# Side-chain replacements in a nanobody directed at a SarA/Rot family regulator

The target is a SarA/Rot family transcriptional regulator from Mammaliicoccus sciuri, or possibly one domain of it.

Target sequence: MTEYKNELLKLNYLNFQVKKILKKNCALNIYHLKILKFINDNQKRRKYTALDFKEVLRINQTMLTHVISYLHDLNYYKKERLKQDERKIIVIVETRHKTKISQLINQIEIDFQHNLNEISTDLNTDYFVDYAIEINRVMSDIHFNINHQYKMNIDQFMILLFIEMSHNGCRTLEDIKDQFGWDLVKNQ

Starting nanobody, numbered sequentially along the chain: QVQLQESGGGLVQAGGSLRLSCAASGTDFKDSPMGWYRQAPGKEREFVAAIGFSGSTVYADSVKGRFTISRDNAKNTVYLQMNSLKPEDTAVYYCAVIRLSFRSTSGVAYWGQGTQVTVSS

Modelled complex:
Amino acid sequence: MTEYKNELLKLNYLNFQVKKILKKNCALNIYHLKILKFINDNQKRRKYTALDFKEVLRINQTMLTHVISYLHDLNYYKKERLKQDERKIIVIVETRHKTKISQLINQIEIDFQHNLNEISTDLNTDYFVDYAIEINRVMSDIHFNINHQYKMNIDQFMILLFIEMSHNGCRTLEDIKDQFGWDLVKNQ
Amino acid sequence: QVQLQESGGGLVQAGGSLRLSCAASGTDFKDSPMGWYRQAPGKEREFVAAIGFSGSTVYADSVKGRFTISRDNAKNTVYLQMNSLKPEDTAVYYCAVIRLSFRSTSGVAYWGQGTQVTVSS
């Protein structure tokens, strides 16, 4: 029981730091990373449908369209619409796009290794981008279950868990701020 | 096209220091992750250090705390400061533009010519 709760706090903290690094350093969210990593793992493949990306992502169509368009606007690939269905999009990844994507994935790996290496000795992985994507998938499932069962958001649940697991049951606001990366003014 | 020119190698006694430089041309340097690799006689080329365009760095365990990679985007140059050198650091050192992976030599897009570093006991 206690070991499971400790691992959940660690995963939540890592998931938060991953998203923070992506936004700050690359102006990307986790869904952008998932698409780019999927393309990067399929170096011989040139064409993708929106359905291919929908199966990689578990998001609604509106968000999927936004994510695809954002990466297109940043010139990571081309897109075309099928003449018979203007809502169907084909993504085309040329050699120059593959190079740009690969360099970005390596940059993100370097950023993660650099910034997250000290967070846990148990996470000495050579492929942190893959691990970060898996952490996000797991935490998203946990978030959904917490909202469904407890009517809490993930932050509220994790704070209560952190306090419960404190040795003395005593935590300051500064301890909470350090664990969750919150600004005191914003998190009243 | 892409050219990488290493300099700063040489002979040094154990415990000494060297600073390697790598001037890059023909690439969008400020958007490229860069690395240093080395190859000792009779061994395969191995990863030493990588630096991203944000300034983030990663090191091989064998050089952590002793080597520092840095870059100067205005000069299109990457550096490797090597301190507390050991005879085991003797190798040809290669500058690289990283494309697929920094941990594997097959993930490198372009290699420099190499510069010899020799550490005597």

All structures and effects described here are computed, and none rests on a binding measurement.

## Trial 1. Ile98 to Ala

In the starting design, which serves as the first reference, Ile98 of the binder's CDR3 rests against target Asn106. With Ala in its place, the nanobody is predicted to bind more tightly. Ala98 forms a backbone hydrogen bond to Asn106, perhaps because the smaller side chain lets the main chain approach this polar residue. The variant becomes the reference.

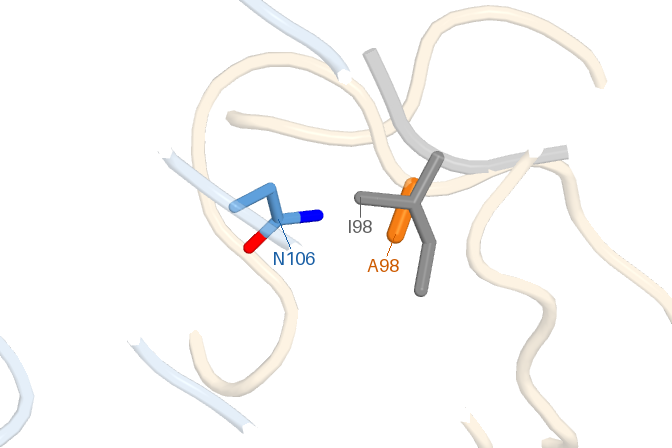
Ile98 to Ala beside target Asn106, with the old side chain in gray, the new one in orange and the target in blue. The close-ups each come from a single predicted structure, whose polar contacts are dashed; the text follows the consensus of the predictions, so the two can differ.

## Trial 2. Phe102 to Tyr

Tyr adds a hydroxyl to CDR3 Phe102, which lies against target Glu109 and Ile110. Predicted binding is essentially unchanged. Tyr102 keeps Ile110, loses Glu109 and gains a backbone hydrogen bond to target Asn106. Elsewhere, binder Thr57 gains a hydrogen bond to target His114 and binder Arg99 a contact with target Gln103, while binder Arg103 loses its hydrogen bond to target Gln113. These shifts appear to cancel, and Phe is retained.

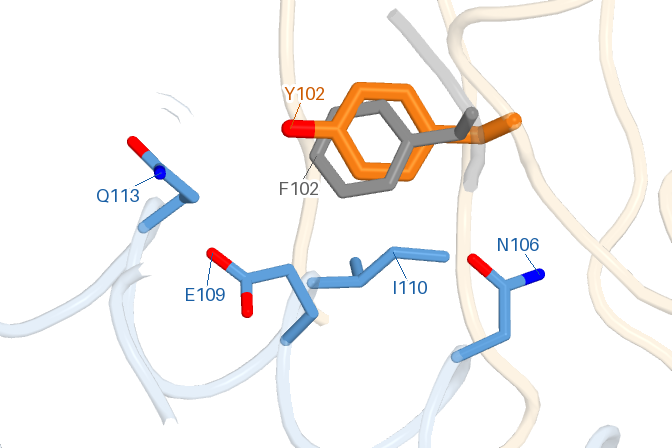
Phe102 to Tyr, with target Asn106, Glu109, Ile110 and Gln113.

## Trial 3. Pro33 to Phe and Thr57 to Ala

Pro33 in CDR1 contacts target Gln103 and Gln107, and Thr57 in CDR2 makes a backbone hydrogen bond to target His114. The pair is strongly disfavored by the calculation, which yields no reliable complex. A phenyl ring may be too bulky for the space Pro occupies, although this trial cannot separate the two replacements. Neither is kept.

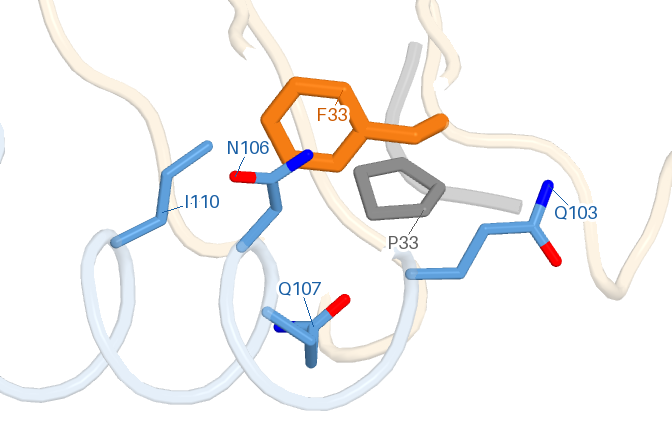
Pro33 to Phe, with target Gln103, Asn106, Gln107 and Ile110.

## Trial 4. Pro33 to Phe and Phe102 to Leu

In the reference, binder Pro33 meets target Gln103 and Gln107, while binder Phe102 covers target Glu109 and Ile110. The predicted effect is strongly negative, and the binder cannot be placed with confidence. Phe33 is common to this trial and the previous one, which casts suspicion on it, but losing the flat ring at 102 could also contribute. The reference stands.

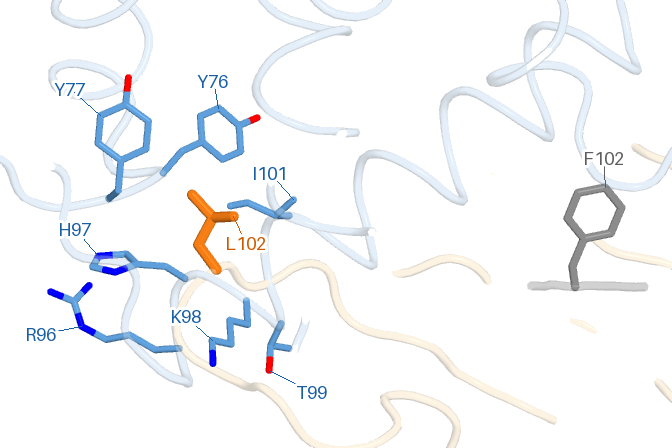
Phe102 to Leu, with the variant overlaid on the reference pose and target Tyr76, Tyr77, Arg96 to Thr99 and Ile101 drawn.

## Trial 5. Ala98 to His and Arg99 to Lys

Both positions lie in CDR3. Ala98 has its backbone hydrogen bond to target Asn106, whereas Arg99 only grazes target Thr99, Ser102, Gln103 and Asn106. The variant is predicted to bind far more weakly and is discarded. No dependable geometry emerges. Lys preserves the positive charge, so the return of bulk at 98 is the more plausible cause, though it is not tested alone.

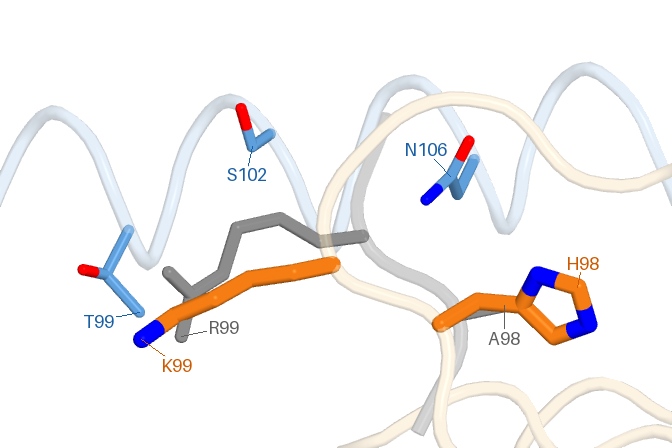
Ala98 to His and Arg99 to Lys, with target Thr99, Ser102 and Asn106.

## Trial 6. Val58 to Tyr and Ser101 to Tyr

Val58 in CDR2 makes a hydrophobic contact with target Ile110, and Ser101 in CDR3 lightly brushes target Asn106. Predicted binding is greatly reduced, leaving the arrangement of the complex uncertain. Either large ring might crowd a site that holds a compact side chain in the reference. Val and Ser both stay.

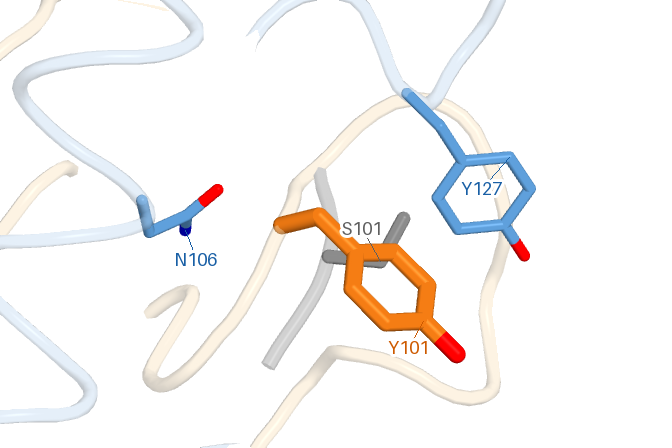
Ser101 to Tyr, superimposed on the reference pose near target Asn106 and Tyr127.

## Trial 7. Asp31 to Thr

This replacement removes a negative charge from CDR1, where Asp31 has only marginal contact with target Gln103. The calculation is largely indifferent to it. Thr31 is just as distant a partner for Gln103, suggesting that the position is too peripheral for its charge to matter much. The reference keeps Asp.

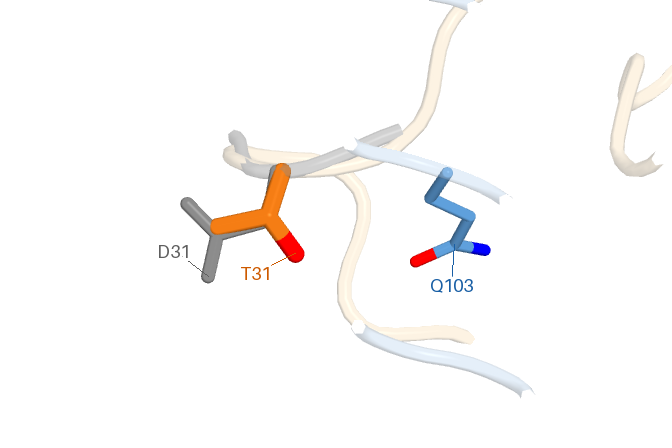
Asp31 to Thr near target Gln103.

## Trial 8. Phe53 to Met and Phe102 to Leu

Phe53 in CDR2 lies against target Gln107 and hydrogen-bonds to it through the backbone, and binder Phe102 contacts target Glu109 and Ile110. Much weaker binding is predicted, with no trustworthy model of the complex. Met and Leu remain hydrophobic but lack the broad, rigid face of a ring, which may be needed at one or both sites. Both Phe residues are retained.

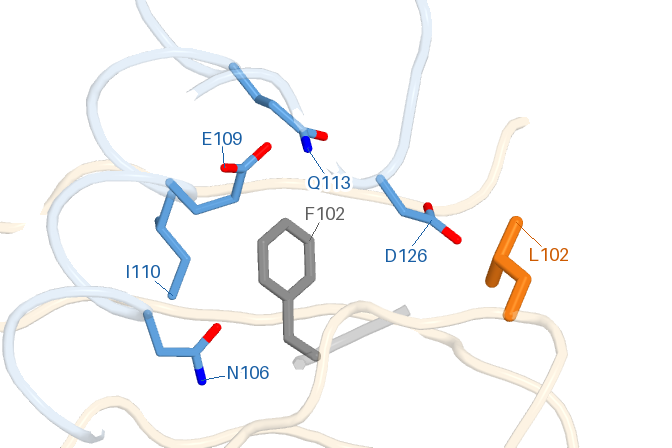
Phe102 to Leu, overlaid on the reference pose with target Asn106, Glu109, Ile110, Gln113 and Asp126.

## Trial 9. Ala50 to Tyr and Phe53 to Asn

In CDR2, Ala50 just reaches target Ile110, while Phe53 engages target Gln107 by both ring contact and a backbone hydrogen bond. The calculation heavily disfavors this combination and finds no convincing way to dock it. Tyr could overfill the space beside Ile110, or the small, polar Asn could leave Gln107 poorly covered. The pair is not carried forward.

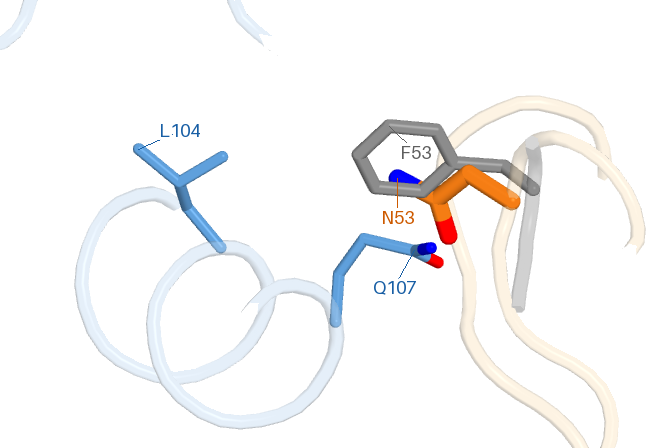
Phe53 to Asn, placed on the reference pose beside target Leu104 and Gln107.

## Trial 10. Arg99 to Gly

Gly removes the whole side chain of CDR3 Arg99, which skims target Thr99, Ser102, Gln103 and Asn106. Predicted binding is improved. Gly99 makes backbone hydrogen bonds to target Ser102 and Asn106. The long, charged side chain probably contributes little, and a more flexible main chain may settle closer to the helix. The new reference carries Ala98 and Gly99.

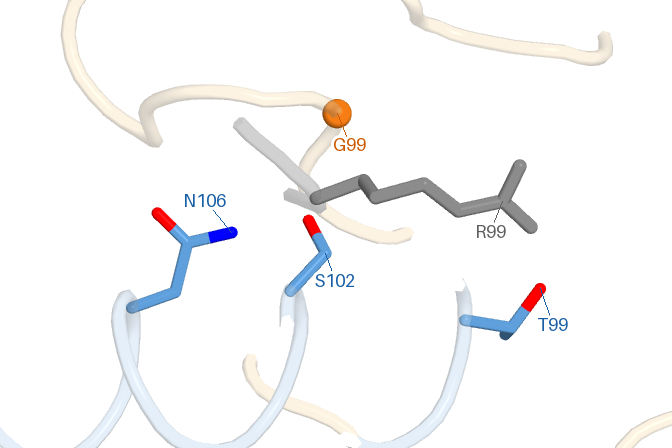
Arg99 to Gly, with target Thr99, Ser102 and Asn106.

## Trial 11. Ser54 to Tyr and Ser56 to Leu

Both CDR2 serines hydrogen-bond to target Asp111. Ser54 also bonds to target Gln107, and Ser56 sits against target Ile110 and His114. The predicted effect is large and negative, and the binding mode becomes unclear. Leu has no hydroxyl and Tyr holds its own much farther from the backbone, so the Asp111 carboxylate likely loses its close partners. The serines remain.

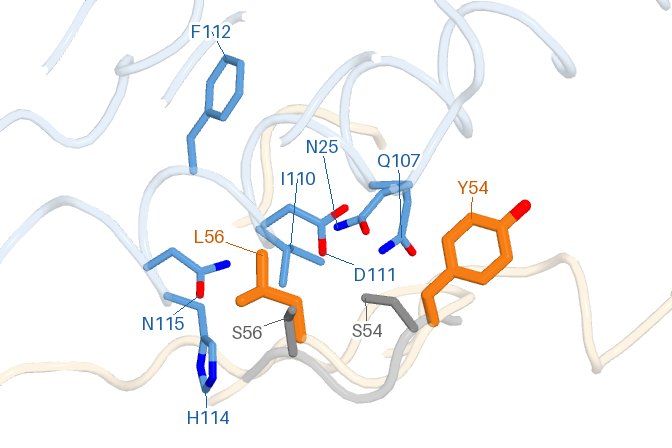
Ser54 to Tyr and Ser56 to Leu, superimposed on the reference pose near target Gln107, Ile110, Asp111 and His114.

## Trial 12. Ser32 to Asn

Ser32 in CDR1 makes only glancing contact with target Gln103. With Asn here, predicted binding stays about the same. The new amide likewise hardly reaches Gln103, and although binder Gly99 loses its backbone hydrogen bond to target Ser102, that bond seems to carry little weight. The reference is unaltered.

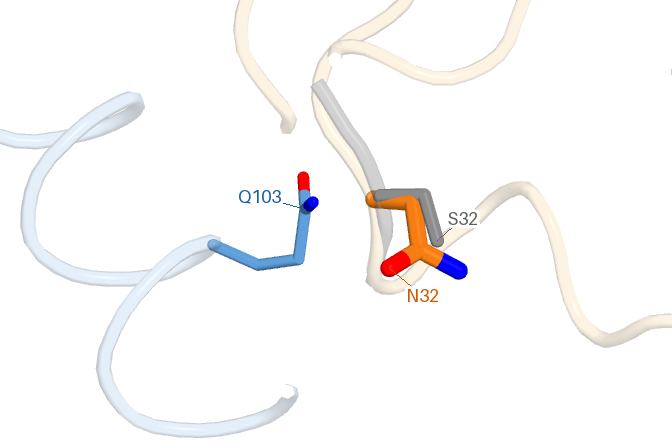
Ser32 to Asn near target Gln103.

## Trial 13. Ser101 to Pro and Arg103 to Gln

In CDR3, Ser101 is in slight contact with target Asn106. Arg103 hydrogen-bonds to target Gln113 and lies against Asp126 in a target loop, forming a salt bridge. This variant is predicted to bind much more weakly and is set aside.

The binder's new Gln103 keeps the hydrogen bond and the Asp126 contact but, being neutral, cannot form the salt bridge. Pro101 also contacts Asp126. Binder Gly99 loses both backbone hydrogen bonds, and binder Ala50 loses contact with target Ile110. A backbone bond from binder Ala98 to target Asn106 and a contact from binder Leu100 to target Glu109 do not compensate. The missing charge, a loop reshaped by Pro, or both could be responsible.

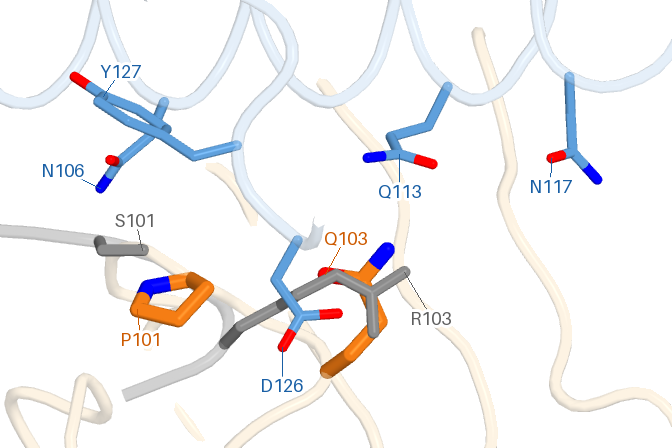
Ser101 to Pro and Arg103 to Gln, with target Asn106, Gln113 and Asp126.

## Trial 14. Ser54 to Lys and Thr57 to Leu

Binder Ser54 hydrogen-bonds to target Gln107 and Asp111, and binder Thr57 makes a backbone hydrogen bond to target His114. Predicted binding is sharply reduced, with no well-defined complex. Although Lys complements the charge of Asp111, it may be too long for a site suited to a short hydroxyl, and Leu57 could also disturb the loop. Neither replacement is adopted.

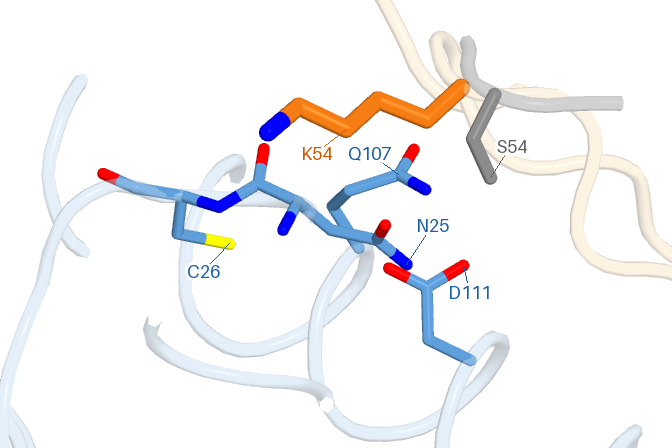
Ser54 to Lys, overlaid on the reference pose with target Asn25, Cys26, Gln107 and Asp111.

## Trial 15. Gly52 to Lys

Gly52 in CDR2 is only just in contact with target Gln107 and Ile110. Lys at this position is strongly disfavored by the calculation, and no credible bound arrangement is obtained. The sparse contacts of Gly probably reflect its lack of a side chain rather than spare room, so Lys may collide with the helix or distort the loop. Gly is kept.

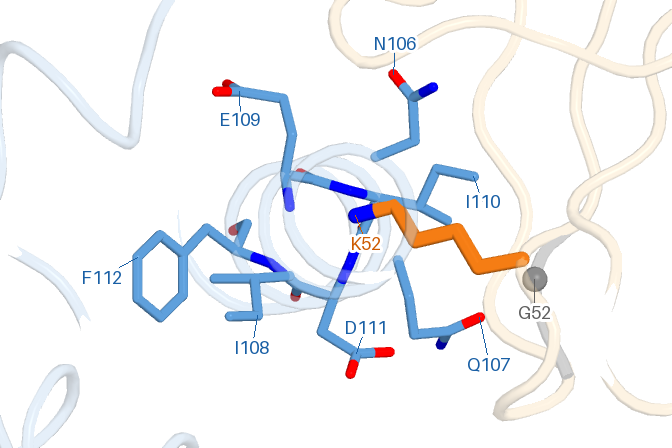
Gly52 to Lys, placed on the reference pose against target Asn106 to Phe112.

## Trial 16. Pro33 to Phe

In the current reference, binder Pro33 nestles against target Gln103, Asn106 and Gln107. As a single replacement, Phe has a strongly negative predicted effect and leaves the binder without a reliable position. The ring is probably too large for this site. That could suffice to explain trials 3 and 4, so those trials say little about Ala57 or Leu102. The reference does not change.

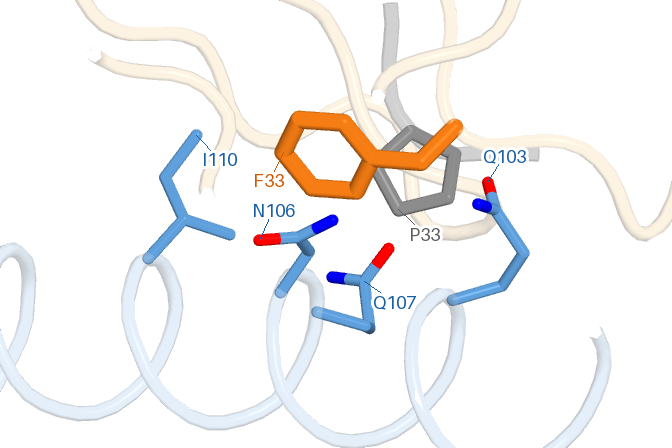
Pro33 to Phe as a single replacement, with target Gln103, Asn106, Gln107 and Ile110.

## Trial 17. Pro33 to Val and Phe53 to Trp

Binder Pro33 contacts target Gln103, Asn106 and Gln107, and binder Phe53 rests on target Gln107 with a backbone hydrogen bond to it. The pair is favored by the calculation and becomes the reference.

Val33 touches Asn106 and Gln107, reaches target Ile110 and makes a backbone hydrogen bond to Gln103. Unlike Pro, Val has a backbone NH to donate, and it is much smaller than Phe. Trp53 keeps both interactions with Gln107 and spreads its larger ring onto target Gln103 and Leu104. Binder Ser54 gains a backbone hydrogen bond to Gln107, while the contact of binder Ala50 with Ile110 and the bond from binder Gly99 to target Ser102 are lost. Both replacements plausibly help, but their shares cannot be separated.

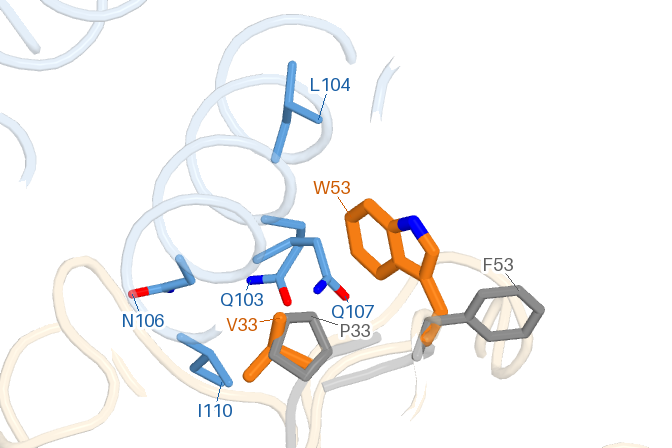
Pro33 to Val and Phe53 to Trp, with target Gln103, Leu104, Asn106, Gln107 and Ile110.

## The resulting design and what the target favors

The best design combines Pro33 to Val, Phe53 to Trp, Ile98 to Ala and Arg99 to Gly. It is predicted to bind far more tightly than the starting nanobody, and its interface is modelled with confidence.

Final sequence: QVQLQESGGGLVQAGGSLRLSCAASGTDFKDSVMGWYRQAPGKEREFVAAIGWSGSTVYADSVKGRFTISRDNAKNTVYLQMNSLKPEDTAVYYCAVAGLSFRSTSGVAYWGQGTQVTVSS

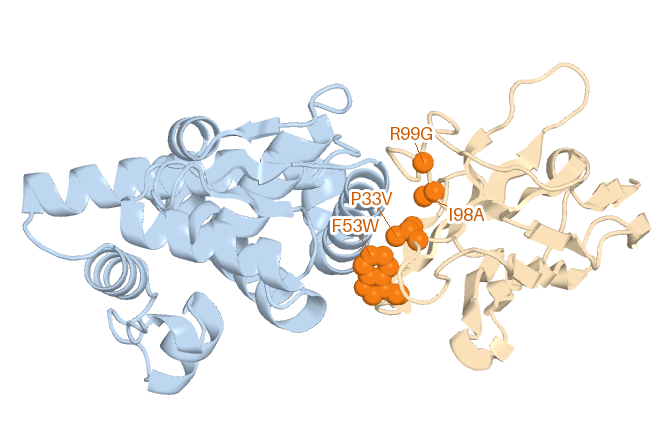
The whole final complex, with the target in pale blue, the binder in pale orange and the side chains that differ from the start as orange spheres.

The predictions favor a binder that fits closely along the target's helical surface from Gln103 to His114. At one end, small residues seem to let the main chain reach the target's amides: binder Val33 and Ala98 form backbone hydrogen bonds to target Gln103, and binder Gly99 forms one to target Asn106. A broad aromatic ring at binder position 53 covers target Gln103, Leu104 and Gln107.

Target Ile110 provides a hydrophobic center for binder Val33, Val58 and Phe102, and Tyr serves about equally well at 102. Short hydroxyl side chains at binder positions 54 and 56 pair with target Asp111, and binder Thr57 makes a backbone bond to target His114. At the edges, binder Leu100 meets target Gln43, and the positive charge of binder Arg103 complements target Asp126. Binder positions 31 and 32 appear tolerant.

The clearest replacements to avoid are Phe at binder position 33 and Lys at 52, each disfavored on its own. The predictions also argue against enlarging binder residues 50, 54, 56, 58 or 98, losing the ring at 53 or 102, placing Tyr or Pro at 101, and neutralizing Arg103, although that evidence comes only from paired replacements.